The target is an HPr family phosphocarrier protein from Ruminococcus.

Target sequence: MKSAFIRLSTIKEVQDFIKIVSGLDFEVDLKQGRYRVPATSLMGIFALDLGELIKLEFDAEKSGVVTHFFAPFIVEESK

Starting nanobody binder, numbered sequentially along the chain: QVQLQESGGGLVQAGGSLRLSCAASGSTLIIFYMGWYRQAPGKEREQVAGILDDGTTDYADSVKGRFTISRDNDTVYLQMNSLKPEDTAVYYCAALAVRDESLRNKLRYWGQGTQVTVSS

Here is the predicted structure of the unmutated complex.
Amino acid sequence: MKSAFIRLSTIKEVQDFIKIVSGLDFEVDLKQGRYRVPATSLMGIFALDLGELIKLEFDAEKSGVVTHFFAPFIVEESK
Amino acid sequence: QVQLQESGGGLVQAGGSLRLSCAASGSTLIIFYMGWYRQAPGKEREQVAGILDDGTTDYADSVKGRFTISRDNDTVYLQMNSLKPEDTAVYYCAALAVRDESLRNKLRYWGQGTQVTVSS
């Protein structure tokens, strides 16, 4: 299990993120505070505090695909 | 300020159908996301279905294949078929609105709810 931090700051970024997730053939989860939701869950995504730091969690063997497609959203934990 | 008004709730026999609607009014904000939630007595509010302005939809597993969400501008609909007693709840409309494309000024709105009762 690996993770990366992401930030979704605009409606366009949220829309792009959702489209990427819908095209994946493997599971990715989002974690923020007490919330842990599948990235495929539109309702779960909108329960999060969008615009703030979100942890993307995935199987380590998928790291290459994840970092490639989600690169536009990946941020460093501190900034 | 967005005002959400639900309608279409009522009493129905198990196996029956209802169609809920929710109209958003009173604002120049962009309503990006609209959804339906429900809360049964003594339970936490749970997510039922959601829809984006581009038509992308999502459903709770418990309603997939039975419920259909759709949207016409700032009015959202929930077609509920093959209703079960466990679908009995107050159904709430929700909307996420923004002033511009930035999530800096996002605002979440809730309707007052409409009762759906499914008799066995």

All structures and binding outcomes here are computed predictions, not laboratory measurements.

Q: Does L52F disrupt the binder's association with the target?

A: Yes, predicted association is disrupted. The binder's Leu52, in CDR2, rests against target Leu42 and Phe46. With phenylalanine there, no reliable binding mode emerges, perhaps because the rigid ring fits this hydrophobic patch poorly. The starting design remains the running best.

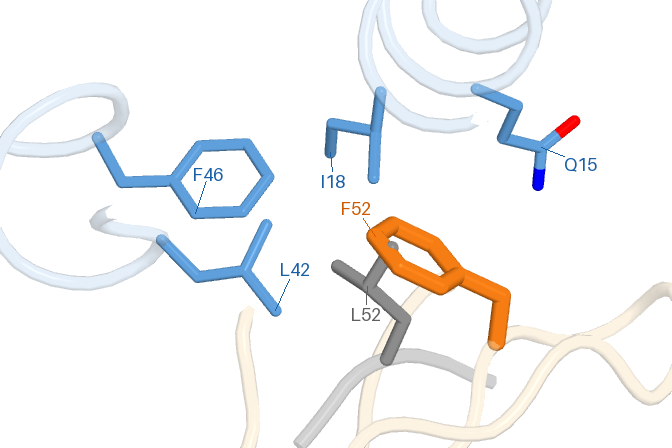
L52F near target Leu42 and Phe46, with the old side chain gray, the new one orange and target residues blue. Dashes in these pictures mark polar contacts in a single prediction; only those that persist from model to model count as bonds in the text.

Q: Can the Y33W variant out-bind the running best?

A: No, it is predicted to tie. The binder's Tyr33, in CDR1, lies against target Leu42 and Phe46, and tryptophan meets the same residues. The larger ring seems to add nothing and is not kept.

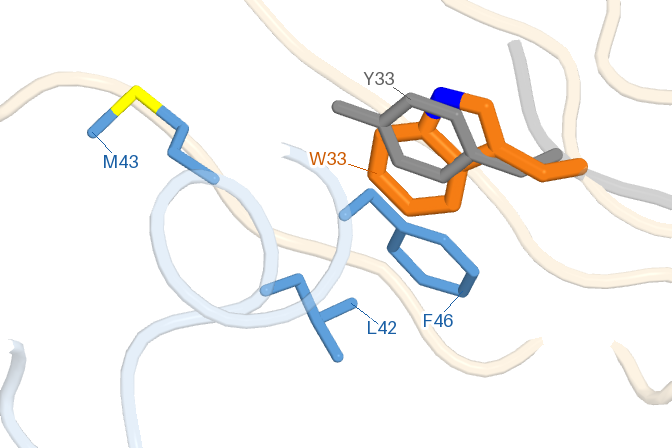
Y33W beside target Leu42, Met43 and Phe46.

Q: If S102Q were made, would you expect a stronger or weaker binder?

A: Stronger, by prediction. The binder's Ser102, in CDR3, grazes target Ser9, while the longer glutamine also brushes Thr10. Nearby, binder Arg104 gains a salt bridge with target Glu52, though these modest changes leave the cause uncertain. S102Q is carried forward.

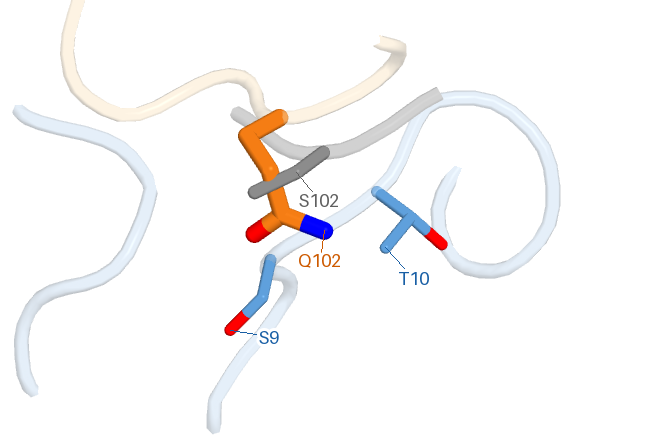
S102Q beside target Ser9 and Thr10.

Q: Does E101Y disrupt association with the target?

A: No, modelled association is essentially unaffected. Either residue at this CDR3 position contacts target Ile11 and makes a backbone-to-backbone hydrogen bond with it, which may explain the tolerance. Binder Phe32 adds contacts with target Val14 and Gln15, and the Arg104 salt bridge disappears, with no net benefit. Glu101 stays.

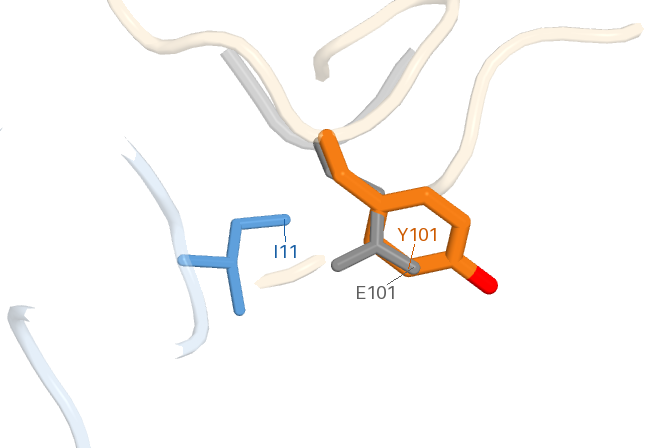
E101Y beside target Ile11.

Q: Can a design with Y33V and K106L out-bind the running best?

A: No, the prediction is a tie. The binder's smaller Val33 keeps target Phe46 but loses Leu42. In CDR3, Lys106 only skims target Leu48, whereas leucine settles against target Leu50. Binder Tyr37 gains a hydrogen bond to the backbone of target Met43 as binder Asp58 loses one. Gains and losses may cancel, and neither replacement is kept.

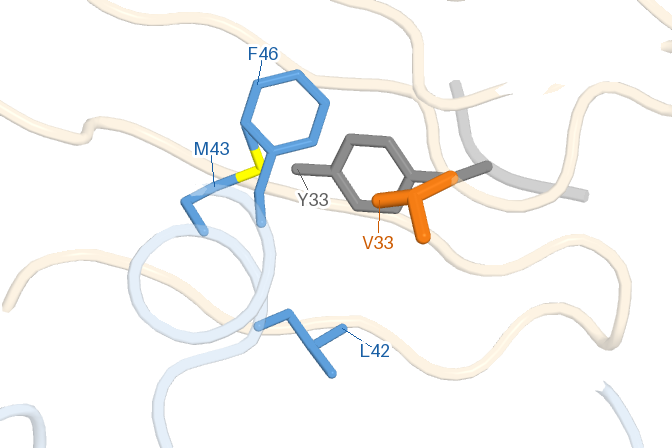
Y33V near target Leu42, Met43 and Phe46.

Q: Would D54S and L103Y together make a stronger or weaker binder?

A: Much weaker in the prediction, with no dependable placement on the target. Binder Asp54, in CDR2, normally contacts target Gln15. Binder Leu103, in CDR3, nestles among target Ser9, Thr10, Val14 and Leu50, its backbone bonded to that of Ser9. Tyrosine may be too bulky or polar there, but D54S could also be responsible. Both are dropped.

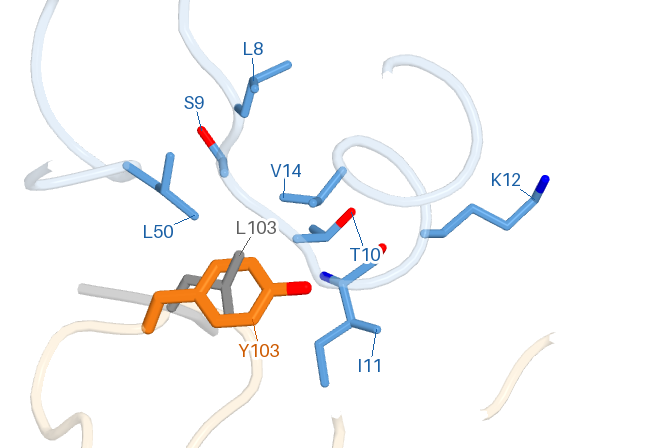
L103Y among target Ser9, Thr10, Val14 and Leu50.

Q: Do F32E and T57I disrupt the association?

A: Yes, predicted association is severely disrupted, and the complex becomes uncertain. The binder's Phe32, in CDR1, lies against target Ile11 and Phe46, while its Thr57, in CDR2, hardly reaches target Leu42. Placing a charge against hydrophobic residues is a plausible cause, although the replacements are not tested separately. Neither is kept.

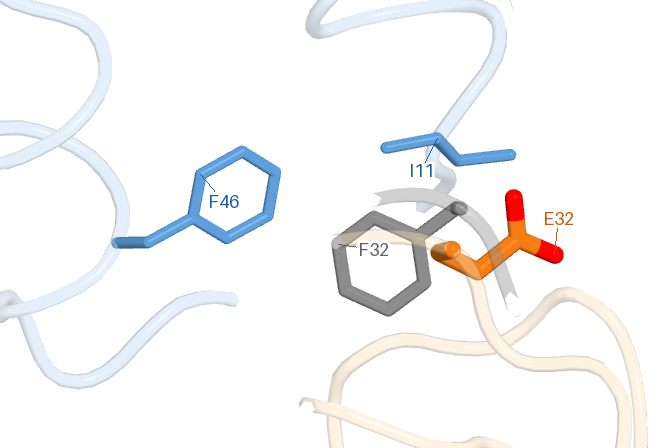
F32E beside target Ile11 and Phe46.

Q: Can the design with G50D and L96V out-bind the running best?

A: No, it is predicted to fall short and has no trustworthy bound arrangement. Binder Gly50, in CDR2, sits just within reach of target Leu42, and binder Leu96, in CDR3, contacts target Phe46. Adding a charge near this nonpolar surface could hurt, as could shortening the leucine. The running best is unchanged.

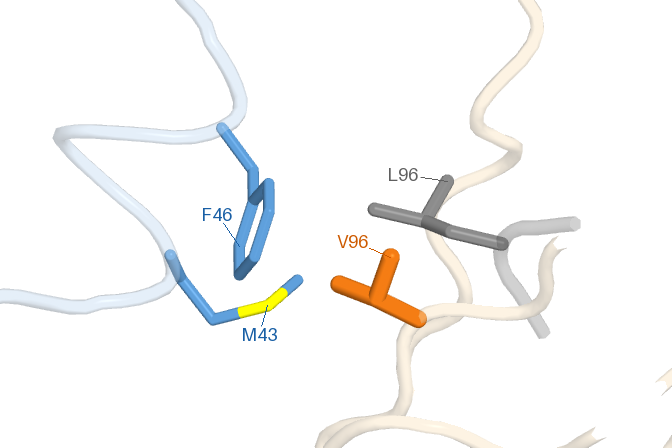
L96V near target Met43 and Phe46.

Q: If V98P were made, would you call the result stronger or weaker?

A: Weaker, as modelled. The binder's Val98, in CDR3, leans on target Ile11, and the proline design cannot be placed with confidence. Proline restricts the backbone and lacks an amide hydrogen, so it may distort the loop. Val98 stays.

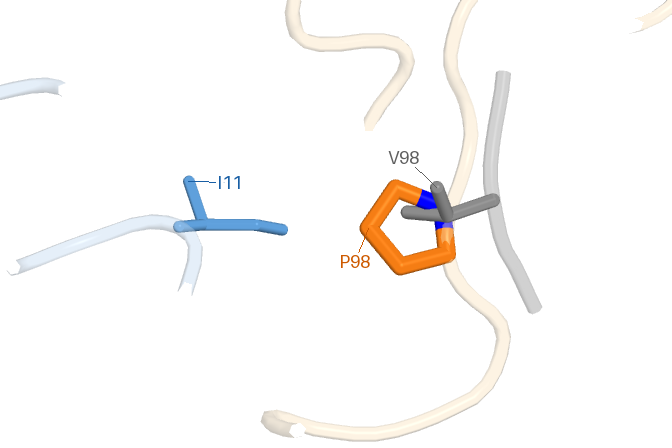
V98P beside target Ile11.

Q: Do T57L and L103W disrupt the binder's association?

A: Yes, computed association is disrupted, leaving no clear binding mode. Binder Thr57 is marginal to target Leu42, whereas binder Leu103 fits among target Ser9, Thr10, Val14 and Leu50. As with tyrosine, a large ring may crowd that site, but a second replacement again clouds the cause. Both are discarded.

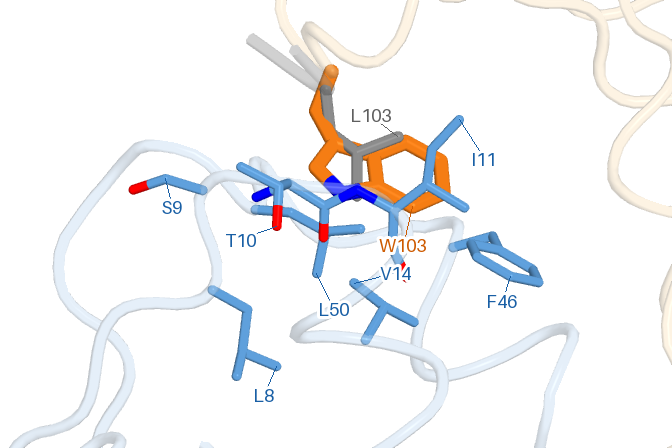
L103W among target Ser9, Thr10, Val14 and Leu50.

Q: Can a design with L52I and K106Q out-bind the running best?

A: Yes, it can, by a large predicted margin. The binder's Ile52 keeps the contacts with target Leu42 and Phe46 using a differently branched side chain. Where binder Lys106 skims target Leu48, neutral glutamine lies against target Leu50 and hydrogen-bonds to its backbone. Binder Arg108 also gains a bond to the backbone of target Leu48, although the Arg104 salt bridge goes. Better hydrophobic fit and new hydrogen bonds may both contribute, and both replacements are carried forward.

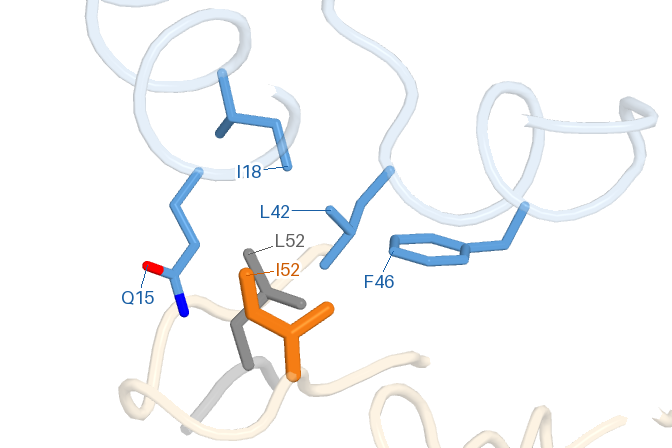
L52I near target Leu42 and Phe46.

Q: With F32I and D53F, would the binder be stronger or weaker?

A: Stronger, according to the prediction. Binder Ile32 retains target Ile11 and Phe46 but gives up Val14 and Gln15. In CDR2, Asp53's hydrogen bond to target Gln15 gives way to a phenyl ring against target Ile11, Gln15 and Phe46. Together the new side chains may cover this largely hydrophobic surface better. Both join the running best.

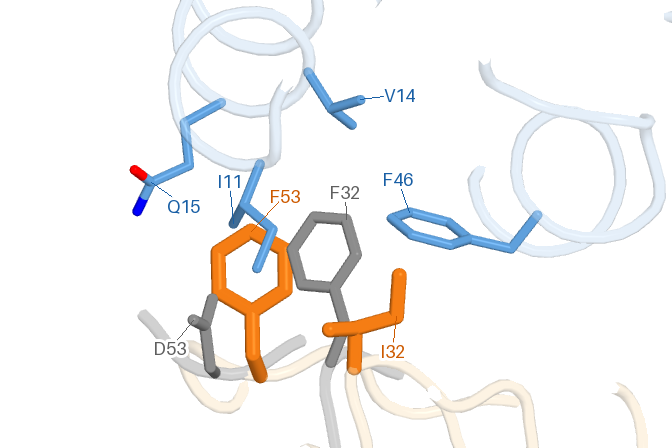
F32I and D53F beside target Ile11, Val14, Gln15 and Phe46.

Q: Do T56Y and R108W disrupt association with the target?

A: Yes, modelled association is badly disrupted. In CDR2, Thr56 contacts target Leu42, and tyrosine extends to target Ile18 and Ser22 too. In CDR3, however, Arg108 hydrogen-bonds to the backbone of target Phe46, Ala47 and Leu48, while tryptophan merely rests on Phe46. Binder Gln47 and Asp58 also lose their bonds to target Met43. The added nonpolar contact apparently cannot repay these losses, and neither replacement is kept.

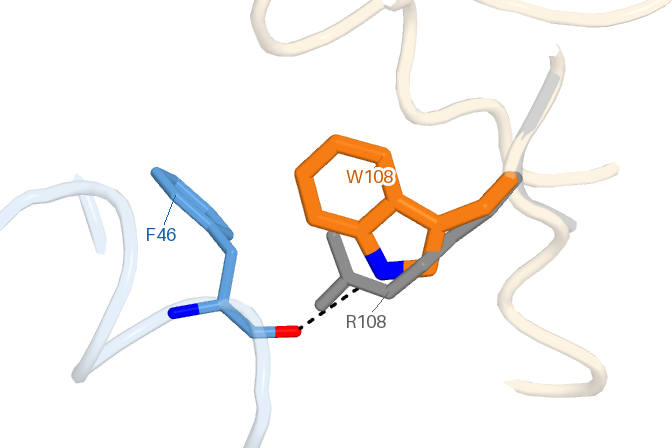
R108W beside target Phe46, with the old binder laid onto the new pose.

Q: Can the I52V and R108F design out-bind the running best?

A: No, it falls far short in the prediction, and its position on the target is unresolved. Valine shortens binder Ile52, which contacts target Phe46. Phenylalanine's side chain cannot donate the hydrogen bonds that binder Arg108 makes to the target backbone. That loss seems the likelier cause, though it is not isolated. Both are dropped.

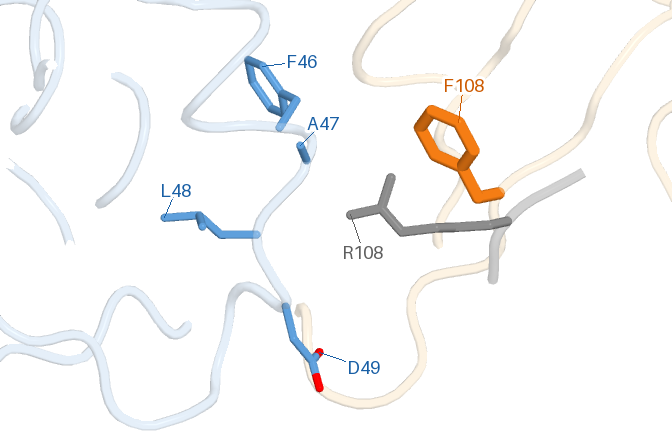
R108F near target Phe46, Ala47, Leu48 and Asp49.

Q: If I52M and R108E were made, would the result be stronger or weaker?

A: Much weaker, as computed. The binder's flexible Met52 reaches target Ile18 and Leu42 as well as Phe46, but its Glu108 makes no lasting contact. Backbone carbonyls at the end of the target helix probably welcome arginine's positive donor group and repel a carboxylate. The effect of methionine alone is unknown, and neither replacement is kept.

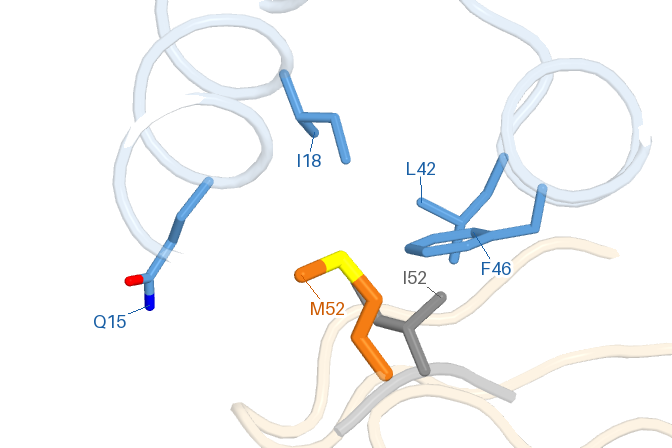
I52M near target Ile18, Leu42 and Phe46.

Q: Do T56Q and Q102R disrupt the association?

A: No, predicted association is promoted. Binder Gln56 trades threonine's contact with target Leu42 for a light touch on Ile18 and Leu42. Binder Arg102 brushes target Ser9 and Thr10 just as glutamine does. The contacts do not explain the gain. Both replacements are carried forward.

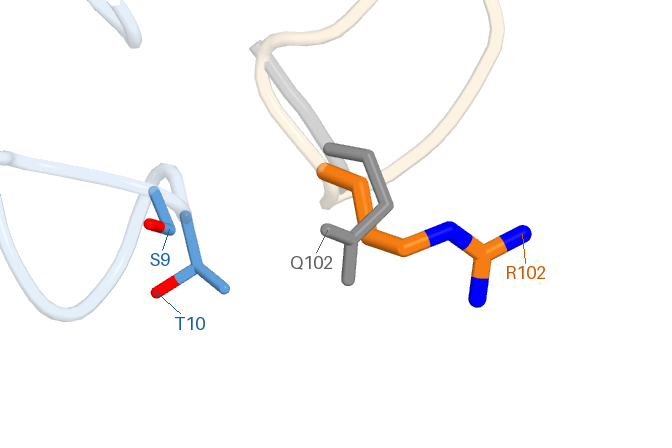
Q102R beside target Ser9 and Thr10.

Q: Can a design with I32L and R102K out-bind the running best?

A: No, it is expected to tie. Binder Leu32 meets target Ile11 and Phe46 as isoleucine does, and binder Lys102 stays at the fringe of target Ser9 and Thr10. Both replacements preserve chemistry and contacts, and neither is adopted.

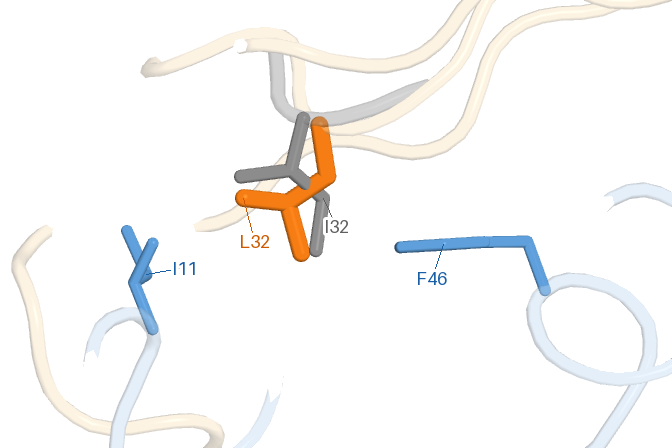
I32L beside target Ile11 and Phe46.

Q: Would I52L give a stronger or weaker binder?

A: Weaker, by prediction. Restoring the binder's original leucine keeps target Phe46 but loses Leu42. Binder Ile32 also parts from target Phe46, and binder Gln47 loses its hydrogen bond to target Met43. This comparison isolates a benefit of isoleucine, whose branching near the backbone may help seat the surrounding interface. Ile52 stays.

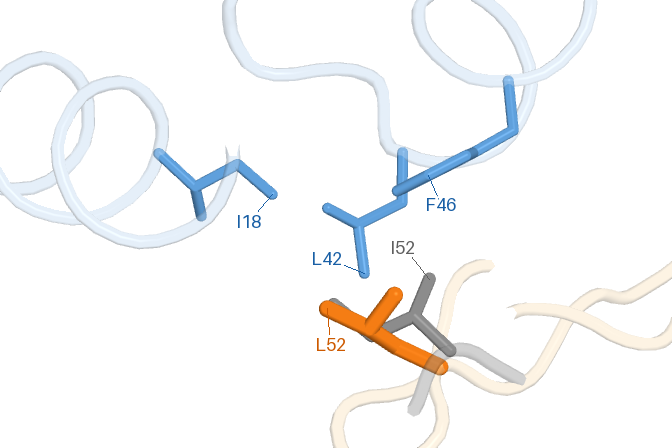
I52L near target Ile18, Leu42 and Phe46.

The best design overall carries F32I, L52I, D53F, T56Q, S102R and K106Q. Its interface is confidently modelled, and it is predicted to bind far better than the starting design.

Its sequence: QVQLQESGGGLVQAGGSLRLSCAASGSTLIIIYMGWYRQAPGKEREQVAGIIFDGQTDYADSVKGRFTISRDNDTVYLQMNSLKPEDTAVYYCAALAVRDERLRNQLRYWGQGTQVTVSS

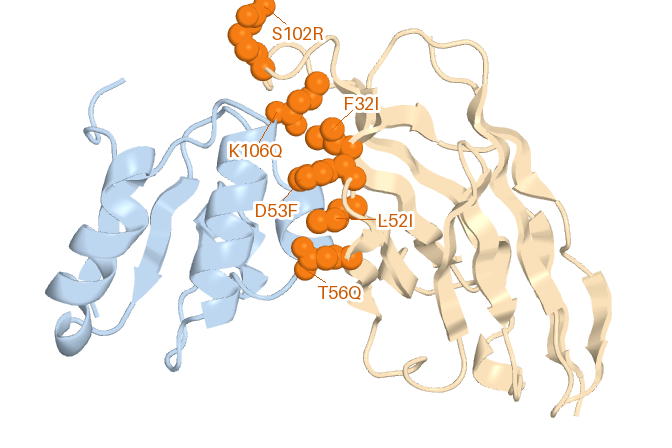
The whole final complex, with the target pale blue, the binder pale orange and side chains that differ from the start as orange spheres.

Against this target, the predictions favor hydrophobic cover for Ile11, Leu42, Met43 and especially Phe46. The binder supplies it through isoleucine or leucine at 32, tyrosine at the fairly tolerant position 33, phenylalanine at 53 and isoleucine at 52, where shape matters as well as hydrophobicity.

Around that patch, they favor hydrogen bonds to the target's backbone. The binder's framework Gln47 reaches target Met43, its Asp58 reaches Leu42 and Met43, its Gln106 reaches Leu50, and its Arg108 reaches Phe46 through Leu48. The backbones of binder Glu101 and Leu103 pair with target Ile11 and Ser9, respectively, while long polar side chains suit the binder's peripheral positions 56 and 102.

The predictions disfavor leucine or phenylalanine at binder position 52 and proline at 98. Paired replacements also argue, less conclusively, against acidic residues at 32 or 50, large aromatics at 103 and, most consistently, giving up Arg108.